# Supplementary Note: Stepwise Substitutions in a Minibinder Against a Chagasin-Domain Protein

The target is a proteinase inhibitor I42 chagasin domain-containing protein from *Clostridium felsineum*; the sequence may represent one domain of it. Chagasin-family proteins are known as inhibitors of cysteine proteases. Structures and binding outcomes alike are computed here; none is measured, and whether any design really binds is unknown.

Target sequence: MNSKDYGILLITTGINKIKLGEEVWIILDGNPSTGYNWKLDFEDSGIYRVQESFFLPSRTESVGTKGKAIWILKATDKGETVVSLNYARSFDKKPIKNVAYSIVVE

Starting minibinder, 66 residues: QKLFPTGSSEETLQAYPIFAFKLRELRKIYKKKYGKDLSMNEFIKVVYPLLDEYDRKYGGEFAKLQ

The predicted pose of the binder on its target:
Amino acid sequence: MNSKDYGILLITTGINKIKLGEEVWIILDGNPSTGYNWKLDFEDSGIYRVQESFFLPSRTESVGTKGKAIWILKATDKGETVVSLNYARSFDKKPIKNVAYSIVVE
Amino acid sequence: QKLFPTGSSEETLQAYPIFAFKLRELRKIYKKKYGKDLSMNEFIKVVYPLLDEYDRKYGGEFAKLQ
């Protein structure tokens, strides 16, 4: 299956060119049993908006299970921006991981 | 930081987006049929036990989508 069925998956290795109104996906590995969670900095940047976010646990593990943190963004206005995410505890401002996606909405 | 491990990450991503997409569609059907507007996190808690029961009964069809 390809991105036609569920939208475009963003990549970190270059500029993601997306069309106005398009849904795009971010998928990151997580393990909330450690107390760490991914947080996306701006849920509405003026160029994109987070439509949905959720955690998809692995079905092969029941406790302390790794899974996928998923964000579905919609391109709401033309422009260039960076989608920035941090992996940290909810009470701690010091992240242990950071991921950034460069996007251009055309 | 490495978002996608080389060799296995692309296959995993294709499976996860399809499964996640299907869950989003099932939640819309669930809302239409039962009138309950659950978040995706809430819906996963409802449906995962059902998928596990189905997989136990019918050979793991939905576990393959993880």
């Amino acid at each position: 299956m390809n991105s036609k069925d569920y939208g475009i998956l963003l990549i970190t290795t270059g500029i993601n060119k997306i069309k106005l109104g398009e849904e795009v996906w971010i998928i990151l590995d997580g393990n909330p049993s450690t107390g760490y969670n991914w947080k996306l900095d701006f849920e509405d940047s003026g160029i994109y908006r987070v439509q949905e976010s959720f955690f998809l646990p692995s079905r092969t593990e029941s406790v302390g299970t790794k899974g996928k943190a998923i964000w579905i963004l919609k391109a709401t206005d033309k422009g260039e921006t960076v989608v920035s995410l941090n992996y940290a505890r909810s009470f701690d401002k010091k992240p242990i991981k950071n991921v950034a996606y460069s996007i251009v909405v055309e | 930081q490495k978002l996608f491990p080389t060799g296995s990450s692309e296959e995993t991503l294709q499976a996860y987006p399809i499964f996640a997409f299907k869950l989003r569609e099932l939640r819309k059907i669930y809302k239409k049929k039962y009138g309950k507007d659950l978040s995706m996190n809430e819906f996963i808690k409802v449906v995962y036990p059902l998928l596990d029961e189905y997989d136990r009964k019918y050979g793991g069809e939905f576990a393959k989508l993880q």

The site on the target is mixed. Tyr6, Leu9, Trp25 and Ile27 offer an apolar and aromatic surface, and Phe54, Leu56 and Pro57 form a second one. Charged residues lie among them: Glu23, Asp29 and Glu52 are acidic, Arg59 and Lys68 basic.

In the starting design, helix 1 of the binder lays Leu13, Pro17, Ile18, Ala20 and Phe21 on the first surface, while its Arg24 and Arg27 form salt bridges with target acids. Helix 2 places Met40, Asn41, Ile44 and Tyr48 along the second surface, and its Asp52 and Asp55 pair with target Arg59. Each step below is compared with the current lead, which at first is this starting design.

## Step 1. K2N and F21Y

Predicted affinity of the binder for the target following K2N and F21Y, with the starting design as reference, is maintained, so the starting design remains the current lead. Binder Lys2, in the N-terminal loop, has no steady target contact; Asn2 rests against target Lys97. In helix 1, Tyr21 keeps the contacts of Phe21 with target Tyr6 and Trp25. Both side chains are aromatic and similar in size, which probably explains why the exchange is tolerated.

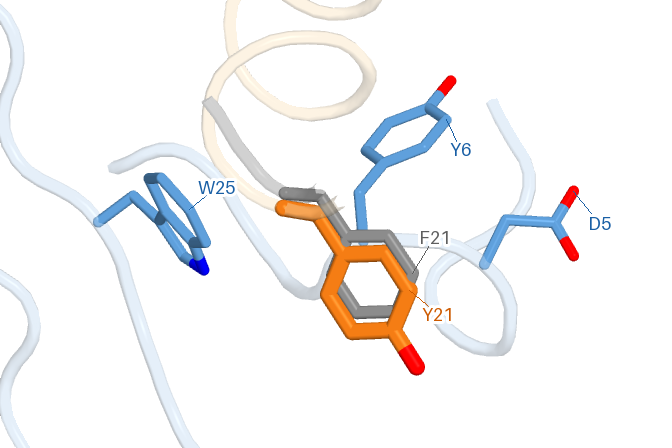
Close-up of F21Y, with the old side chain in gray, the new one in orange and target residues Asp5, Tyr6 and Trp25 in blue. The close-ups each come from a single predicted structure, whose polar contacts are dashed; the text counts only contacts that most of the models share.

## Step 2. Q1E and L51E

The Q1E and L51E substitutions are predicted to reduce affinity for the target, and the starting design stays the lead. Binder residue 1 has no steady target contact in either form. In helix 2, the backbone of Leu51 hydrogen-bonds to target Arg59, whereas Glu51 has only marginal contact with it. The binder also shifts, and Asp55 loses its salt bridge with Arg59. A new acid near Arg59 might look favorable by charge alone, but here it does not make up for these losses.

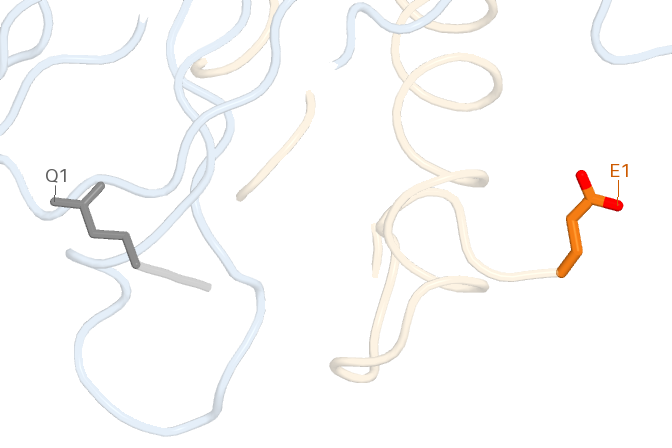
Close-up of Q1E, with the old binder laid onto the new pose and no target residue close enough to be drawn.

## Step 3. Q1N and F62N

For the variant carrying Q1N and F62N, the predicted binding affinity holds steady, and the lead is unchanged. Gln1 and Asn1 both lack a steady target contact. Phe62, in a binder loop, has a backbone hydrogen bond to target Arg59 that is absent with Asn62. That bond is probably dispensable, since Arg59 has other partners in helix 2.

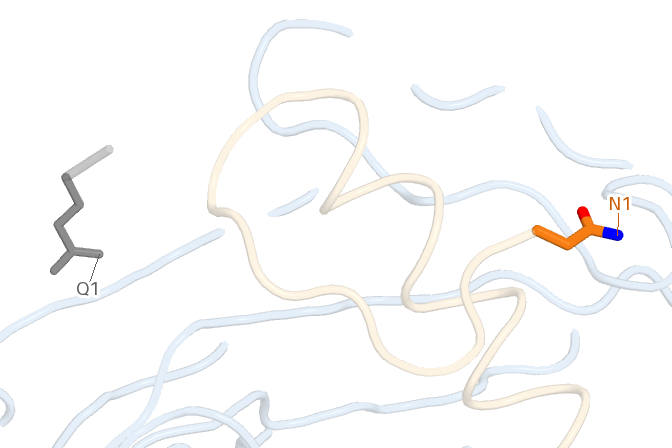
Close-up of Q1N, with the old binder laid onto the new pose and no target residue close enough to be drawn.

## Step 4. F4Y and D55S

Incorporating F4Y and D55S is predicted to reduce affinity, so the starting design is kept. Neither Phe4 nor Tyr4, in the N-terminal loop, makes a steady target contact. In helix 2, Asp55 forms a salt bridge with target Arg59; the uncharged Ser55 cannot, and scarcely reaches it. The pose moves as well, costing Tyr48 and Leu51 their contacts with Arg59. Loss of the negative charge is a likely contributor, though the two substitutions are not separated.

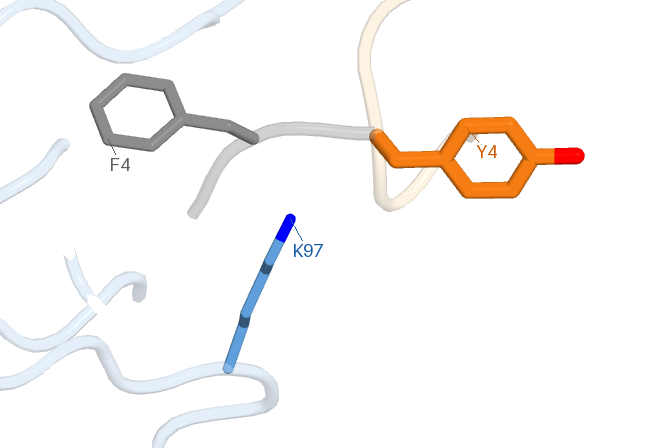
Close-up of F4Y, with the old binder laid onto the new pose and target residue Lys97 drawn.

## Step 5. F4T and R27E

Variant F4T with R27E: a large loss of predicted affinity, and the lead does not change. Arg27, in helix 1, forms a salt bridge with target Glu52. The variant's predicted placement is too uncertain for its contacts to be read. Glu27 reverses the charge facing an acidic residue, so repulsion is a reasonable inference; any share due to Thr4 remains unknown.

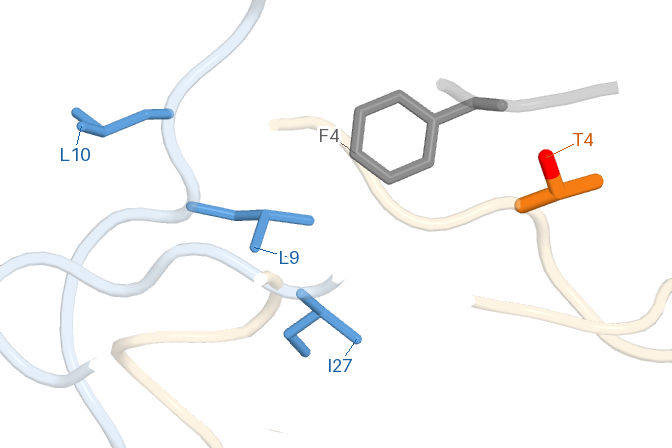
Close-up of F4T, with the variant laid onto the earlier design's pose and target residues Leu9, Leu10 and Ile27 drawn.

## Step 6. P17L and F21Y

Predicted affinity of the binder for the target following P17L and F21Y, with the starting design as reference, increases greatly. This variant becomes the current lead. In helix 1, Pro17 touches target Tyr6 and Ile27; Leu17 touches Tyr6, Gly7, Leu9 and Trp25. Tyr21 again keeps the contacts of Phe21. The N-terminal loop also gains contacts, with Lys2 and Leu3 bonding to target Thr12 and Leu3 meeting Ile11. Leucine's larger apolar side chain probably suits this surface, but the pair is tested together.

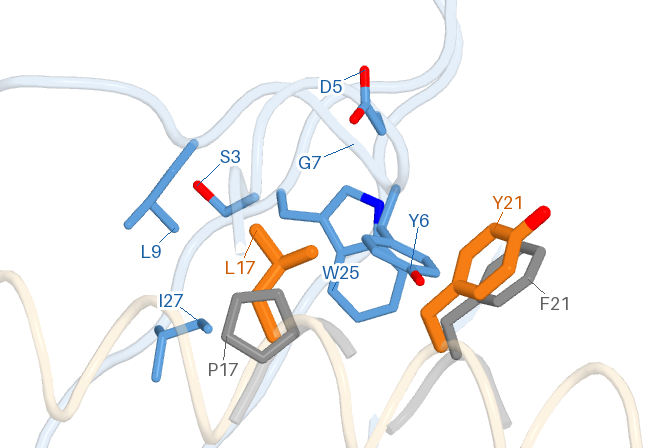
Close-up of P17L and F21Y, with target residues Ser3, Asp5, Tyr6, Gly7, Leu9, Trp25 and Ile27 drawn.

## Step 7. Y16F and R27Y

The Y16F and R27Y substitutions are predicted to reduce affinity for the target, and the step 6 design stays the lead. In helix 1, Phe16 keeps the contacts of Tyr16 with target Leu56 and Lys68 and adds Ile27 and Ile70. Tyr27, however, cannot replace the salt bridge between Arg27 and target Glu52. Contacts from Lys2, Leu3 and Thr6 in the N-terminal loop also disappear. The missing positive charge at position 27 is a plausible cause, not an isolated one.

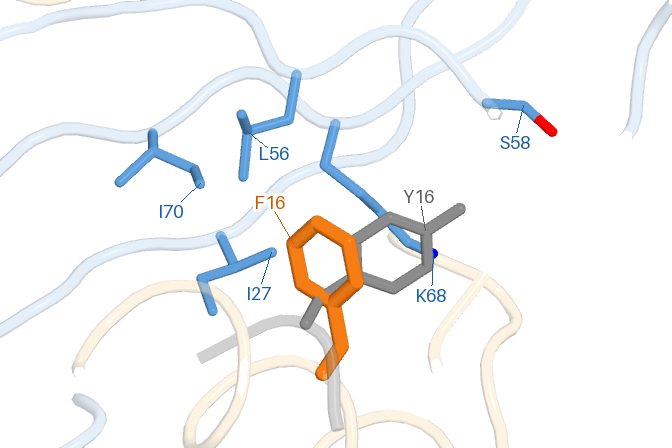
Close-up of Y16F, with target residues Ile27, Leu56, Ser58, Lys68 and Ile70 drawn.

## Step 8. L3I and M40I

For the variant carrying L3I and M40I, the predicted binding affinity declines, and the lead is retained. In the N-terminal loop, Ile3 keeps Leu3's contact with target Ile11 and its backbone hydrogen bonds to Thr12, but loses contact with Thr13. In helix 2, Ile40 still meets target Phe54, as Met40 does. These small changes do not clearly explain the decline.

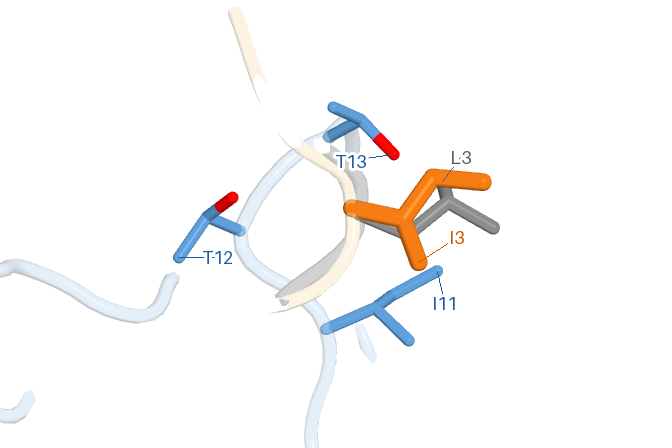
Close-up of L3I, with target residues Ile11, Thr12 and Thr13 drawn.

## Step 9. Q14I and F43M

Incorporating Q14I and F43M is not predicted to alter affinity, and the lead is unchanged. In helix 1, both Gln14 and Ile14 lie against target Ser3. In helix 2, neither Phe43 nor Met43 has a steady target contact. Elsewhere, binder Thr6 exchanges packing on Leu28 and Asp29 for a hydrogen bond to Asp29, one of several small gains and losses that may offset each other.

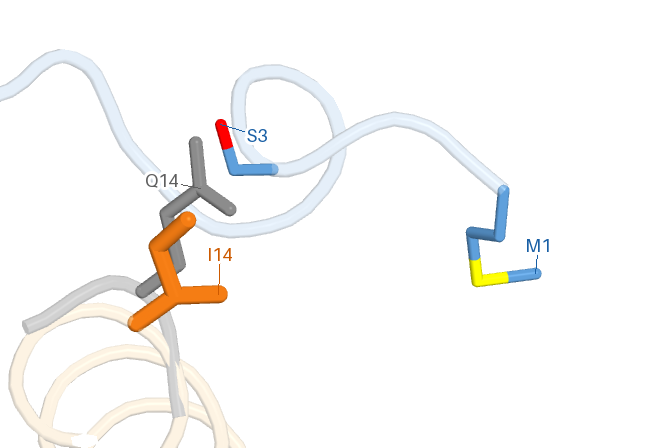
Close-up of Q14I, with target residues Met1 and Ser3 drawn.

## Step 10. Q1N and K2N

Variant Q1N with K2N: predicted affinity parity, and the lead is kept. Binder residue 1 still has no steady target contact. At position 2, the backbone hydrogen bond to target Thr12 is present with Lys2 and with Asn2. Because this bond comes from the backbone, it can survive a change of side chain.

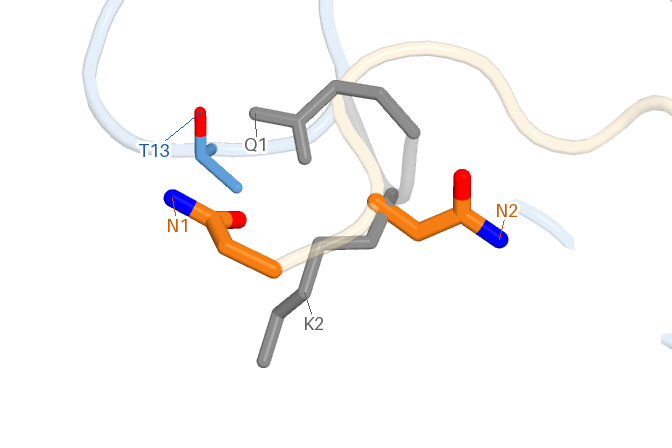
Close-up of K2N and Q1N, with target residue Thr13 drawn.

## Step 11. L3F and D55E

Predicted affinity of the binder for the target following L3F and D55E, with the current lead as reference, is maintained; the lead does not change. Phe3 keeps the backbone hydrogen bonds to target Thr12 and the contact with Thr13, but gives up Ile11. In helix 2, Glu55 preserves the salt bridge of Asp55 with target Arg59. Retaining the negative charge probably helps to explain the tolerance at position 55.

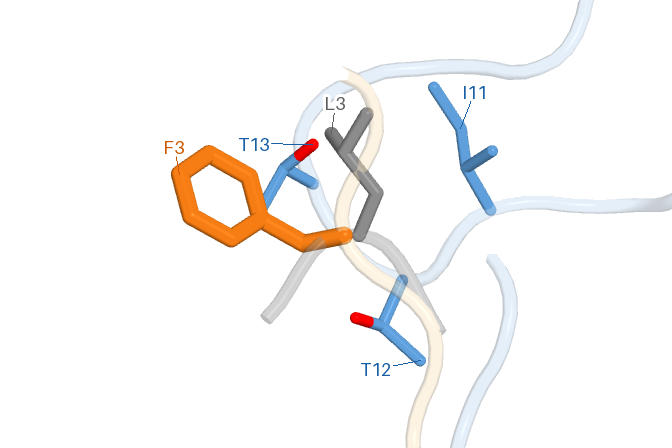
Close-up of L3F, with target residues Ile11, Thr12 and Thr13 drawn.

## Step 12. G7R and K22L

The G7R and K22L substitutions are predicted to be neutral with respect to affinity for the target, and the lead stays in place. In the N-terminal loop, the backbone of Gly7 hydrogen-bonds to target Asp29; Arg7 has no steady contact. In helix 1, Lys22 rests on target Tyr6, while Leu22 does not. Several loop contacts from Lys2 and Leu3 also vanish. The contacts do not explain why affinity is predicted to hold.

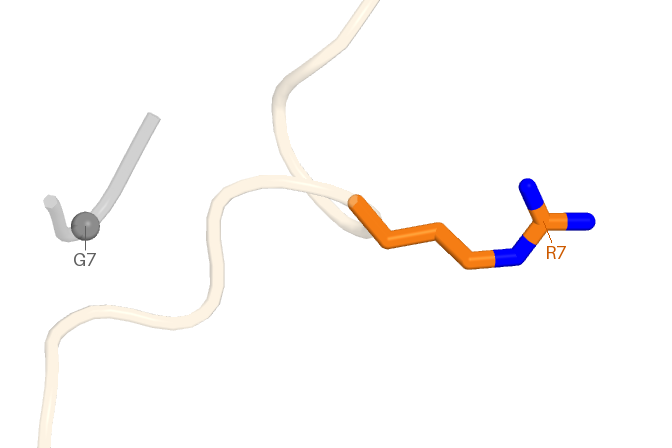
Close-up of G7R, with the old binder laid onto the new pose and no target residue close enough to be drawn.

## Step 13. S8D and F62N

For the variant carrying S8D and F62N, the predicted binding affinity improves, and this design becomes the current lead. In the N-terminal loop, Ser8 hydrogen-bonds to target Lys68; Asp8 forms a salt bridge with it, although target Asp29, of like charge, is nearby. Neither Phe62 nor Asn62 has a steady target contact in this background. The new charge pairing is the likelier source of the gain, but the substitutions are not separated.

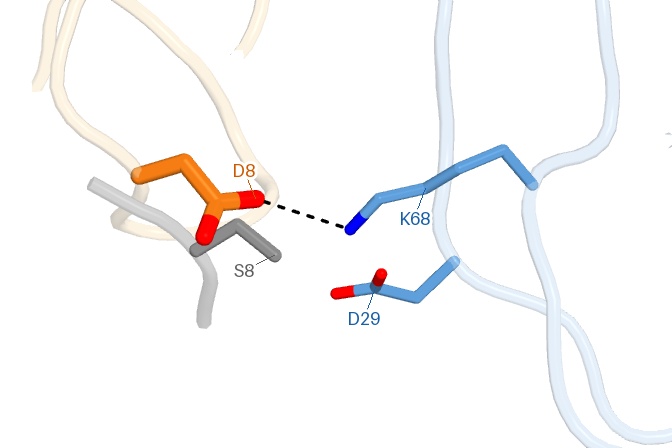
Close-up of S8D, with target residues Asp29 and Lys68 drawn.

## Step 14. L13Y and M40D

Incorporating L13Y and M40D is predicted to reduce affinity greatly, so the step 13 design remains the lead. In helix 1, Leu13 touches target Leu9 and Ile27; Tyr13 keeps only Ile27. In helix 2, Asp40 still meets target Phe54, as Met40 does, but brings a negative charge close to Glu52. That like-charge approach is a probable penalty, while the share due to Tyr13 is unresolved.

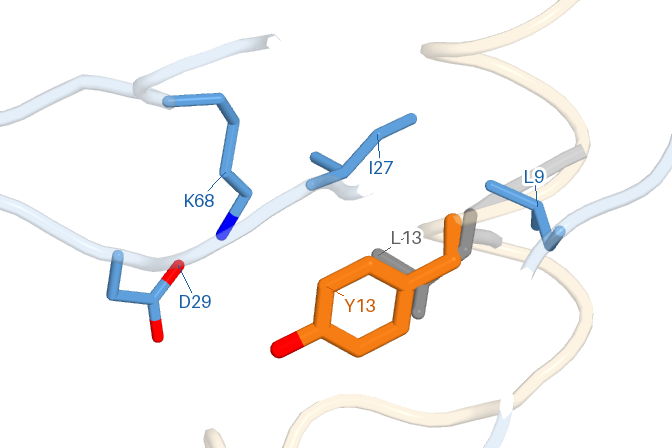
Close-up of L13Y, with target residues Leu9, Ile27, Asp29 and Lys68 drawn.

## Step 15. I18V and A20W

Variant I18V with A20W: a large loss of predicted affinity, and the lead is retained. In helix 1, Val18 keeps Ile18's contact with target Tyr6. Trp20 keeps Ala20's contacts with Trp25 and Phe54 and adds Ile72, yet binder Arg24 loses its salt bridge with Glu52 and its own contact with Ile72. Tryptophan is far bulkier than alanine, so crowding is a reasonable inference.

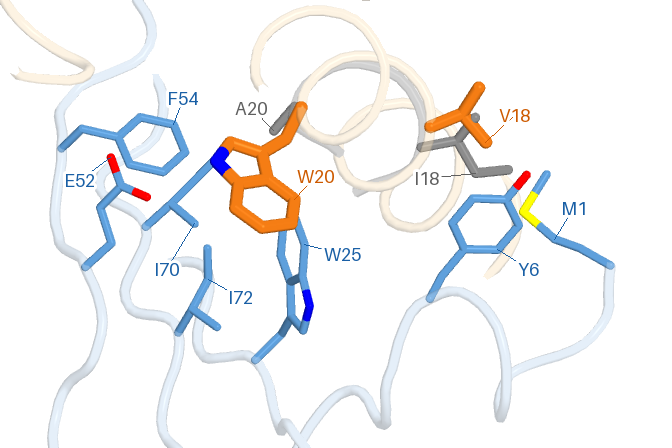
Close-up of A20W and I18V, with target residues Met1, Tyr6, Trp25, Glu52, Phe54, Ile70 and Ile72 drawn.

## Step 16. Y21L and K22F

Predicted affinity of the binder for the target following Y21L and K22F, with the current lead as reference, is maintained, and the lead is unchanged. In helix 1, Leu21 keeps the contact with target Trp25 but drops the one Tyr21 has with Tyr6. Phe22 loses Lys22's contact with Tyr6. The remaining apolar contact at position 21 may be sufficient.

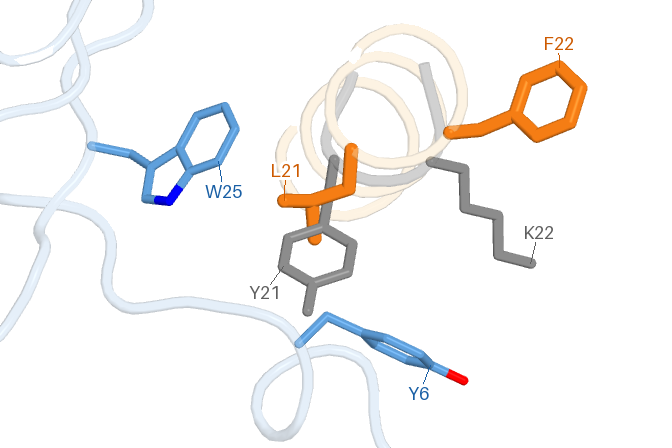
Close-up of Y21L and K22F, with target residues Tyr6 and Trp25 drawn.

## The overall best design

The best design is the step 13 variant, which carries P17L, F21Y, S8D and F62N. Its predicted affinity is far better than that of the starting design.

Final sequence: QKLFPTGDSEETLQAYLIFAYKLRELRKIYKKKYGKDLSMNEFIKVVYPLLDEYDRKYGGENAKLQ

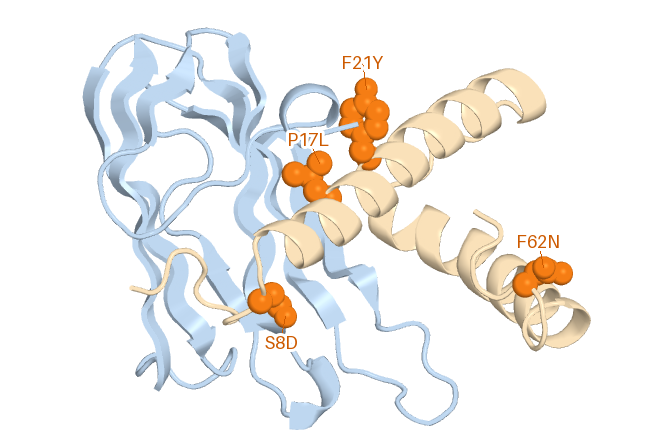
The whole final complex, with the target in pale blue, the binder in pale orange and side chains that differ from the start as orange spheres.

## What this target wants from a binder

The predictions favor an apolar helix 1 face against target Tyr6, Leu9 and Trp25. Leucine at position 17 accompanies the largest gain. Position 21 accepts phenylalanine, tyrosine or leucine, so it needs apolar bulk more than one particular shape. Position 20 is best left small, although tryptophan was tried there only alongside I18V.

Charge should complement the target. Arginine at position 27 faces Glu52, and both glutamate and tyrosine there accompany losses. An acid at position 55 suits Arg59: aspartate and glutamate both keep the salt bridge, while the serine variant is predicted to be weaker. Aspartate at position 8 pairs with Lys68 and probably helps. At position 40, methionine is the safest choice seen; aspartate brings like charge near Glu52, and isoleucine also accompanies a loss, each with a second substitution present. Leucine at position 51 is likewise preferable to glutamate on the evidence available.

Positions 1, 2, 22 and 62 tolerate the changes tried, making them reasonable places to adjust other properties. Contact counting alone is a poor guide: some variants lose contacts without a predicted penalty, and others gain them and still decline.